A nanobody against the putative regulatory protein DBX63_05955

The target is the putative regulatory protein DBX63_05955 from the Terrabacteria group, or possibly one domain of it, and the binder is a nanobody of 121 residues.

Target sequence: MAVRLVNVGFGNVVAASRIIAIVAPDSAPAKRVVQEARERSRLIDASHGRRTRAVVVMDSMHVVLSALQPETLAGRVAAETD

Starting design: EVQLVESGGGTVQPGGSLRLSCEVSGTISGIIVMGWDRQAPGKQRELVATINSDGFINYADSVKGRFAISRDKDKNTVYLEMNNLKPEDTAVYYCDVFRPTYSPRAYVKSWGQGTQVTVSS

In silico complex, binder last:
């Protein structure tokens, strides 16, 4: 099956169809989701040392930290080539 | 507070056709992507087709040339025309949307209840 990929920064990609949420990192619920993922070894840090600006939740319950803004990532989920 | 209602499922023989419909209601502004997933018994849910707000369409390889997704902009309805159906297409088909939420800067995927498609001789 063809898998459409979304660049979450620095060449890291995730499958667009497996994203279930994109949120900003600064709320208590977002911080809890990140901490739970870290504790269960399901946290993927794709920020490369930059400030995290988005938390991407996958249907596998893996959580990806990105330096891209939520709006930028959502636009990429929508776009075929952009 | 988005509601998705699928319809059009049923039982057909191999080679048959069905047309699925999904009506989206509620707070529907800002929907980014609409589409169809399916889940066969004992398998993971898989993507079938998507259509974004600009009209760009993507299909799973297993359905290309047999299925066609379309959207009625006036009714916020998305359709899936399924032709040349095969036993492996048997699944529950879910309509889904990816959209902004009430919370600032948050985006989520939502699904409907699903409609059963069965392809059997």
């Amino acid at each position: 099956m063809a898998v459409r990929l979304v660049n979450v920064g620095f060449g890291n990609v995730v499958a667009a169809s497996r994203i279930i949420a994109i949120v900003a990192p600064d709320s208590a619920p977002a911080k809890r989701v990140v901490q739970e993922a870290r504790e269960r070894s399901r946290l993927i840090d794709a920020s490369h040392g930059r400030r995290t600006r988005a938390v991407v939740v996958m249907d596998s319950m893996h959580v990806v930290l990105s330096a891209l803004q939520p709006e930028t990532l959502a636009g990429r989920v929508a776009a075929e080539t952009d | 507070e988005v509601q998705l209602v699928e319809s059009g499922g049923g039982t057909v023989q191999p080679g048959g056709s069905l047309r699925l419909s999904c009506e989206v209601s509620g707070t529907i502004s800002g929907i980014i992507v609409m589409g169809w997933d399916r889940q066969a018994p004992g398998k993971q849910r898989e993507l079938v087709a998507t259509i974004n707000s600009d009209g760009f369409i993507n299909y799973a390889d297993s359905v290309k040339g047999r299925f066609a997704i379309s959207r009625d902009k006036d009714k916020n309805t998305v359709y899936l025309e399924m032709n040349n159906l095969k036993p492996e297409d048997t699944a529950v088909y879910y309509c889904d949307v990816f959209r902004p939420t009430y919370s600032p800067r948050a985006y989520v995927k939502s699904w409907g209840q699903g409609t059963q498609v069965t392809v059997s001789s």

Residues are numbered sequentially along each chain, without an antibody numbering scheme. Every structure here is predicted, and every effect comes from comparing computed interfaces, with nothing measured.

The starting design lays its CDR3 along a target strand, Ile20 to Val23, and against a target helix running from Pro70 to Ala78. Binder Tyr107 and Lys109 form backbone hydrogen bonds with the strand, while Phe98, Arg105 and Tyr107 reach the helix. CDR1 and CDR2 meet the end of that helix and the loop beyond it, and framework residues touch target Met1, Ala2, Ser17 and Ile20. Each trial mutates the current lead, the best design so far, and is compared with it.

Trial 1. Provided Ala106Arg + Tyr107Thr is present, the binder's hold on the target is predicted to loosen greatly. In the lead, these CDR3 neighbours both meet the target strand: Ala106 rests against Val23, and Tyr107 pairs its backbone with Ile22 while contacting Ile22, Pro70, Glu71 and Ala74. The variant cannot be placed reliably, so its contacts are unknown. Either the added charge and bulk or the missing ring could be responsible, and the starting design remains the lead.

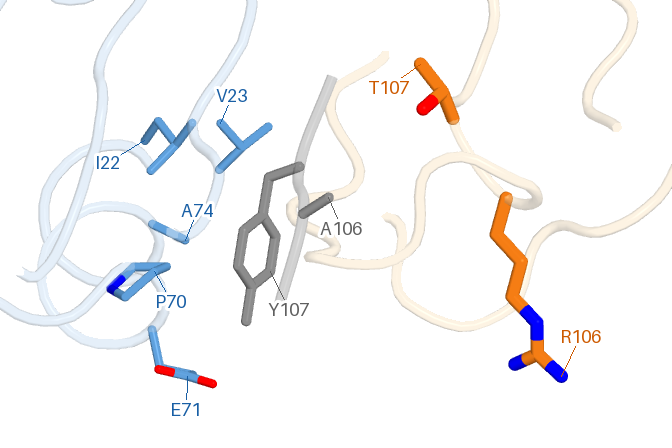
Ala106Arg + Tyr107Thr is overlaid on the earlier pose, with old side chains gray, new ones orange, and target Ile22, Val23, Pro70, Glu71 and Ala74 blue. In every panel, a dashed line is a polar contact in that particular model; some don't hold up in repeat predictions, and the text doesn't count them.

Trial 2. If Arg105Ser is made, binding is likely to be poorer. In CDR3, Arg105 lies against target Pro70 and Glu71 and forms a salt bridge with the latter. Serine keeps the Pro70 contact, hydrogen-bonds to Glu71 and adds a backbone hydrogen bond with target Ala24, while binder Phe98 loses touch with Ala74. The new bonds apparently do not make up for the charge pair, and the lead stands.

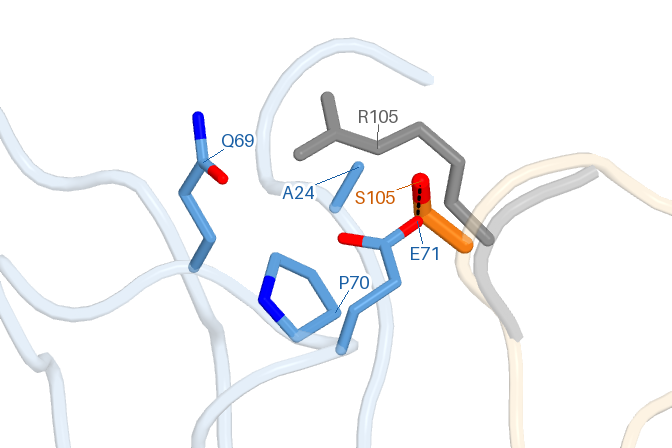
Arg105Ser is shown with target Ala24, Gln69, Pro70 and Glu71.

Trial 3. Once the Arg105Asn + Val108Lys variant is adopted, the binder is expected to bind far more loosely. Asparagine cannot supply the salt bridge to target Glu71, and lysine brings a charge to a CDR3 position that only grazed target Ile20 and Ala21. No dependable binding mode emerges, and the two effects cannot be separated. Neither mutation is kept.

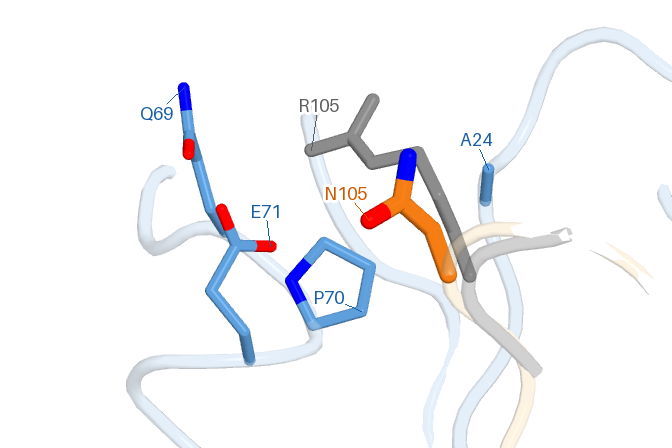
Arg105Asn is shown with target Ala24, Gln69, Pro70 and Glu71.

Trial 4. Here Ile32Leu + Tyr107Val sharply lowers predicted binding. Ile32, in CDR1, rests on target Ala78, and leucine rearranges the same atoms. Valine at 107 is the more drastic change, replacing a ring that spans strand and helix with a short branch. That makes it the likelier cause, although a paired change with an uncertain placement cannot prove it. The lead is unchanged.

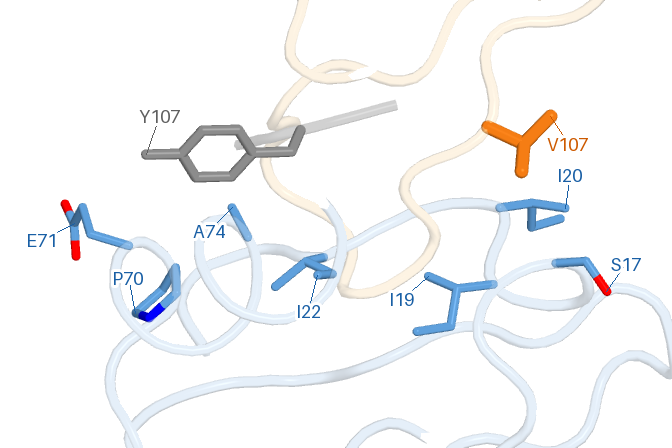
Tyr107Val is overlaid on the earlier pose, near target Ile22, Pro70, Glu71 and Ala74.

Trial 5. Applied to the current lead, Tyr107Met strongly disfavors binding in the prediction. The contacts of tyrosine with target Ile22, Pro70, Glu71 and Ala74 give way to no well-defined arrangement. Methionine is long and nonpolar, but it is flexible and lacks a flat face or a hydroxyl, which suggests that hydrophobicity alone is insufficient here. Tyrosine stays.

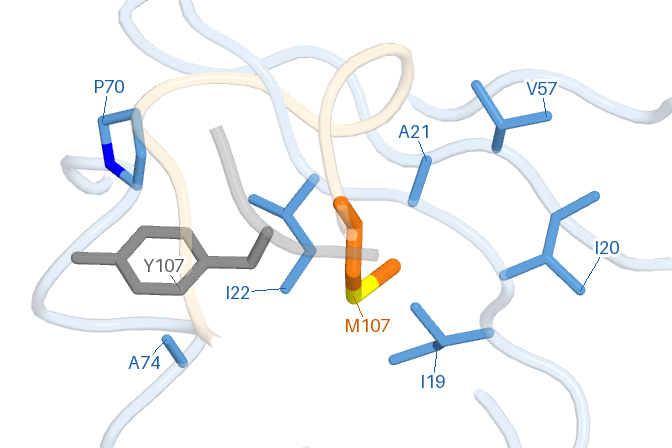
Tyr107Met is overlaid on the earlier pose, near target Ile20, Ile22, Pro70 and Ala74.

Trial 6. Phe98Arg + Arg105Ser gives a much worse predicted binder. Phe98, at the base of CDR3, sits on a nonpolar patch of target Ile22, Ala74 and Val77. The variant's position on the target is unresolved. Arg105Ser alone cost less in trial 2, so Phe98Arg probably adds to the harm, as expected of a charge placed among hydrocarbon side chains. Both are set aside.

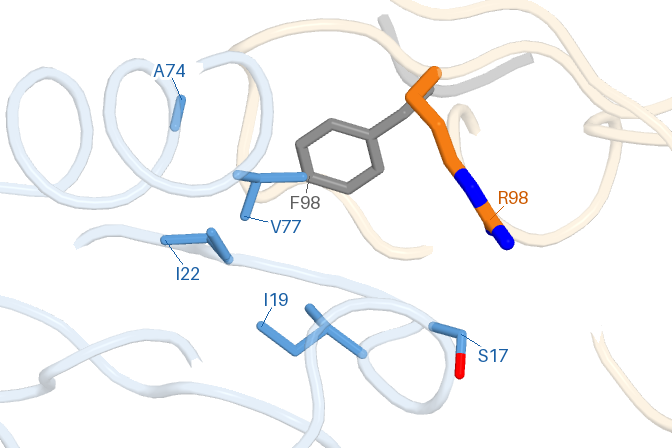
Phe98Arg is overlaid on the earlier pose, near target Ile19, Ile22, Ala74 and Val77.

Trial 7. Provided Tyr107Thr is present, the modelled hold on the target loosens greatly, and no trustworthy complex results. This isolates one half of trial 1 and shows that it suffices for a large loss, leaving Ala106Arg unjudged. Threonine could in principle keep the backbone hydrogen bond to target Ile22, but is probably too short to reach across to the helix. The lead stands.

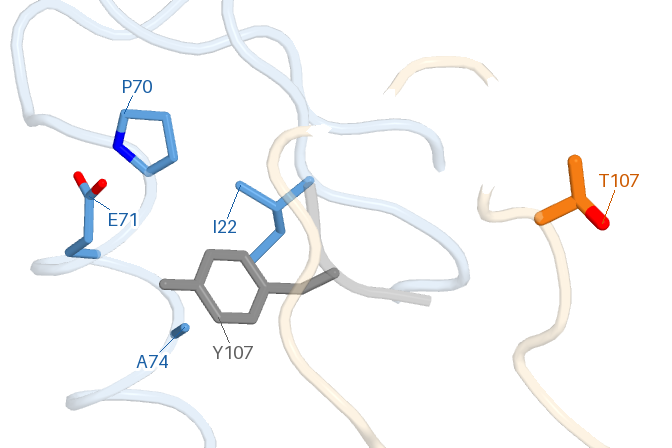
Tyr107Thr is overlaid on the earlier pose, near target Ile22, Pro70, Glu71 and Ala74.

Trial 8. If Phe98Ala is made, binding is likely to be far poorer. Alanine removes the ring that covered target Ile22, Ala74 and Val77, and the binder can no longer be positioned with confidence. No charge is introduced this time, so the loss of nonpolar bulk appears to be damaging in itself. Phenylalanine is retained.

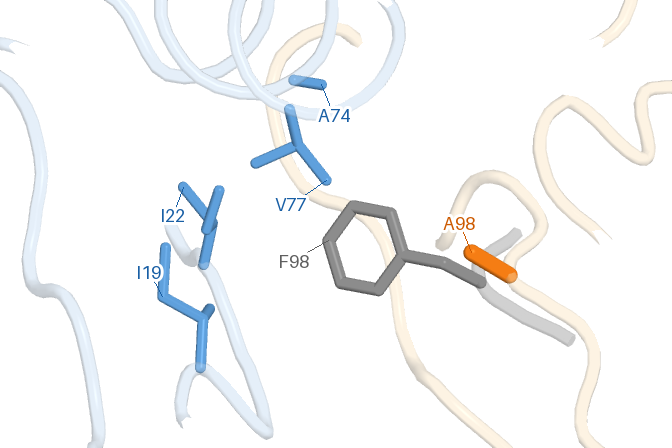
Phe98Ala is overlaid on the earlier pose, near target Ile19, Ile22, Ala74 and Val77.

Trial 9. Once the Asn52Leu + Tyr107Asn variant is adopted, the binder is predicted to bind much more loosely. Asn52, in CDR2, hydrogen-bonds to the backbone of target Ala78, which a leucine side chain cannot do. The variant has no reliable placement. Since other replacements of Tyr107 cause large losses alone, the result says little about position 52, and the starting design still leads.

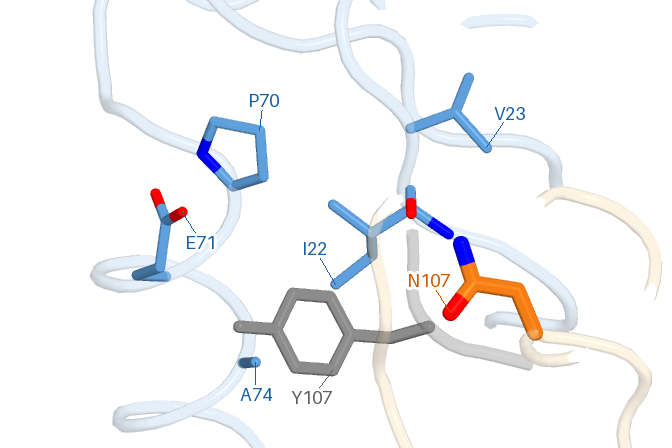
Tyr107Asn is overlaid on the earlier pose, near target Ile22, Val23, Pro70, Glu71 and Ala74.

Trial 10. Here Asp54Arg raises predicted binding. Asp54, in CDR2, has no lasting contact with the target, whereas arginine reaches Glu80 in the loop after the helix. No salt bridge is seen, but exchanging a negative charge for a positive one near a glutamate plausibly helps. Binder Phe98 loses its contact with Ala74, evidently a tolerable change. This variant becomes the current lead.

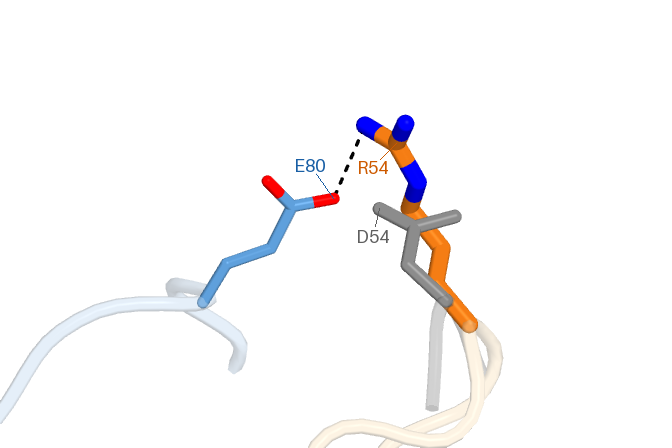
Asp54Arg is shown with target Glu80.

Trial 11. Applied to the current lead, Phe98Leu is computed to disfavor binding strongly. In this lead the ring touches target Ile19, Ile22 and Val77, and leucine keeps only Val77. Binder Tyr107 also loses contact with Glu71. New contacts from binder Ile32 to Ala74 and Val77, and from Arg54 to Ala79, do not compensate. Leucine seems too small to bridge the patch, and it is not kept.

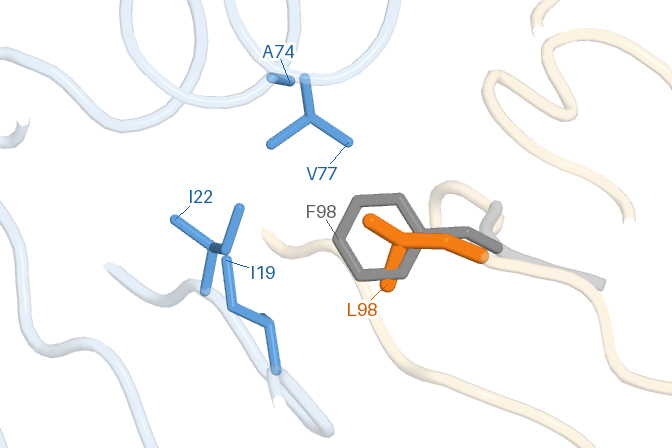
Phe98Leu is shown with target Ile19, Ile22, Ala74 and Val77.

Trial 12. Arg54Tyr gives a worse predicted binder. The contact with target Glu80 disappears, and tyrosine finds no consistent partner. Neither aspartate nor this large neutral ring matches arginine, which suggests that positive charge or flexible reach matters more here than size. Arg54 stays.

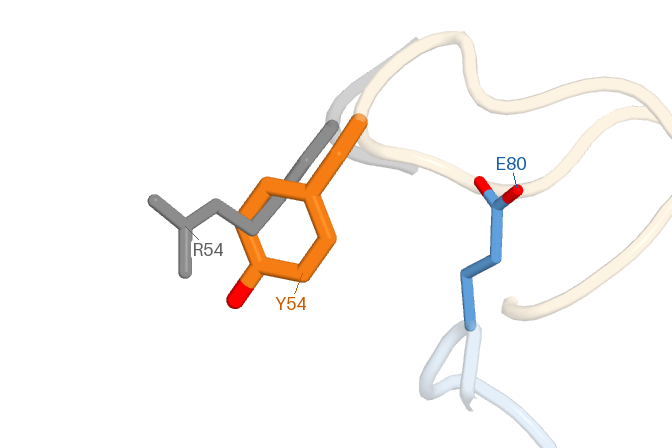
Arg54Tyr is shown with target Glu80.

Trial 13. Provided Val33Ile is present, the binder's grip is expected to hold about steady. Val33, in CDR1, rests against target Val77, while isoleucine only brushes Arg4, Val77 and Glu80. The extra carbon appears to be accommodated without adding a useful contact, and the lead keeps valine.

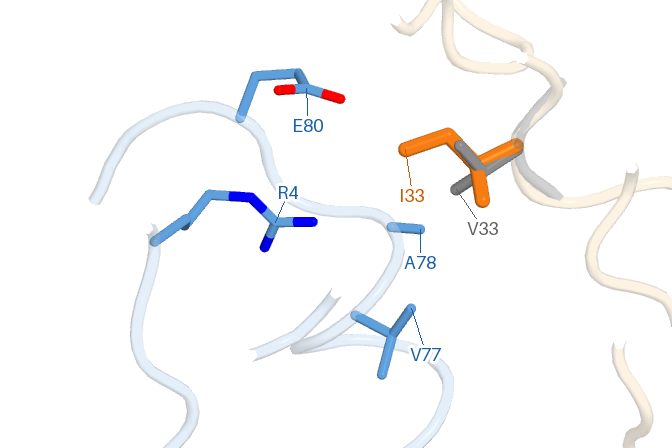
Val33Ile is shown with target Arg4, Val77, Ala78 and Glu80.

Trial 14. If Lys109Arg is made, binding is likely to be better. Lys109, in CDR3, hydrogen-bonds to the backbone of target Ser17, and both touches Ile20 and pairs with its backbone. Arginine preserves the Ile20 interactions, lies against Ser17, and hydrogen-bonds to the backbones of Ala16 and Ile19. Its guanidinium group can serve several carbonyls at once, which probably explains the gain. Elsewhere, binder Phe98 regains Ala74 and Val33 loses Val77. The mutation joins Arg54 in the current lead.

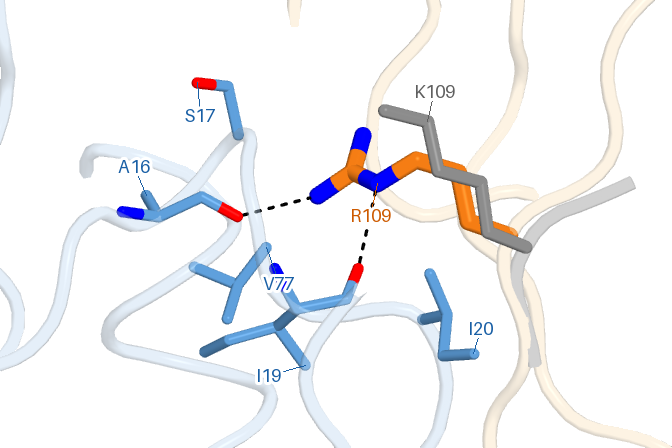
Lys109Arg is shown with target Ala16, Ser17, Ile19 and Ile20.

Trial 15. Once the Ile32Leu + Tyr59Leu variant is adopted, the binder is predicted to bind more tightly. In CDR2, Tyr59 has no persistent target contact, but Leu59 forms a backbone hydrogen bond with target Met1. In CDR1, the contact of Ile32 with Ala78 gives way to light touches of Leu32 on Ala74 and Ala78, while binder Val33 settles against Ala78. The new bond may reflect a small backbone shift, but neither mutation can be credited alone. Both are carried forward.

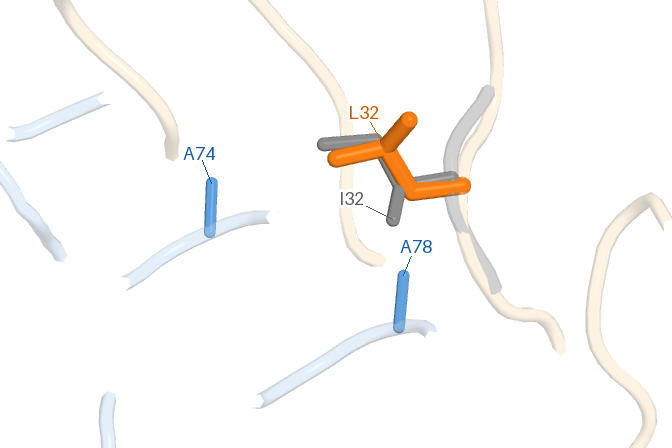
Ile32Leu is shown with target Ala74 and Ala78.

Trial 16. Here Leu59Val + Phe98Tyr sharply lowers predicted binding. Val59 loses the backbone hydrogen bond to target Met1 and merely skims that residue. Tyr98 keeps Ala74 and Val77 but loses Ile22, perhaps because its hydroxyl suits the nonpolar patch poorly. An added hydrogen bond from binder Arg109 to the Ser17 backbone does not offset these losses, whose separate costs are unknown. Neither mutation is kept.

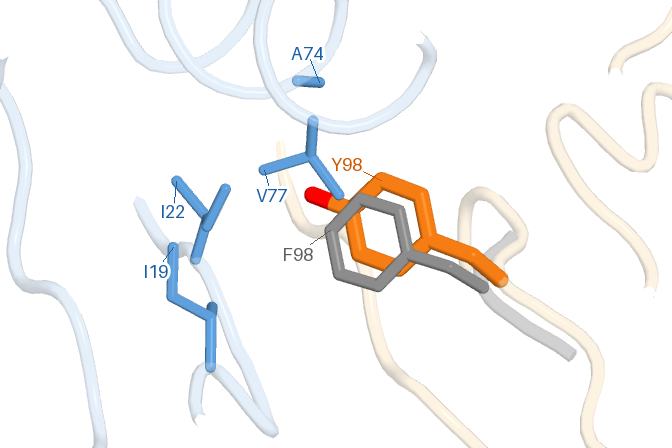
Phe98Tyr is shown with target Ile19, Ile22, Ala74 and Val77.

The best design overall is that of trial 15, carrying Ile32Leu + Asp54Arg + Tyr59Leu + Lys109Arg. Its interface is modelled with confidence, and its predicted binding is far better than that of the starting design.

Final design: EVQLVESGGGTVQPGGSLRLSCEVSGTISGILVMGWDRQAPGKQRELVATINSRGFINLADSVKGRFAISRDKDKNTVYLEMNNLKPEDTAVYYCDVFRPTYSPRAYVRSWGQGTQVTVSS

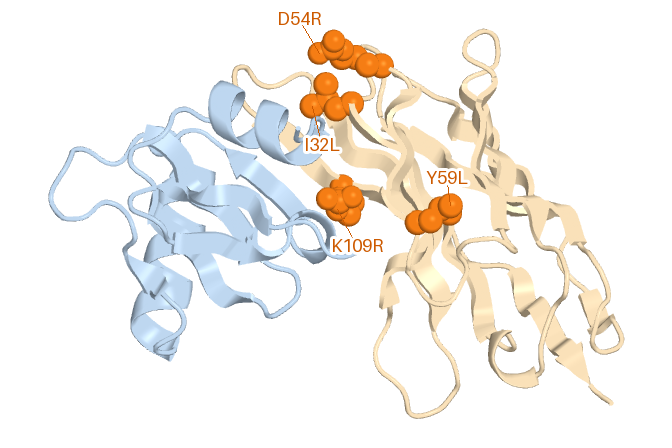
The final complex is shown with the target pale blue, the binder pale orange, and the side chains that differ from the start as orange spheres.

The predictions favor a binder whose CDR3 pairs with the target strand at Ile20 and Ile22 and spans the surface between that strand and the helix. Two aromatic residues appear to carry this interface: Phe98 over target Ile22, Ala74 and Val77, and Tyr107 over Ile22, Pro70, Glu71 and Ala74. Beside them, the predictions favor arginine at 105 to pair with target Glu71, and arginine at 109 to bond with the backbones of Ala16 and Ile19.

At the rim, they favor arginine at 54, although its contact with target Glu80 is not prominent in the final model, and leucines at 32 and 59, which are supported only as a pair. Position 33 accepts valine or isoleucine. Asn52, which finally bonds to the backbones of target Ala78 and Ala79, is never tested alone. The changes to avoid, by these predictions, are smaller or non-aromatic side chains at 98 and 107 and loss of the positive charge at 105 or 54. Even tyrosine at 98 warrants caution, since the one variant containing it is predicted to bind far more weakly.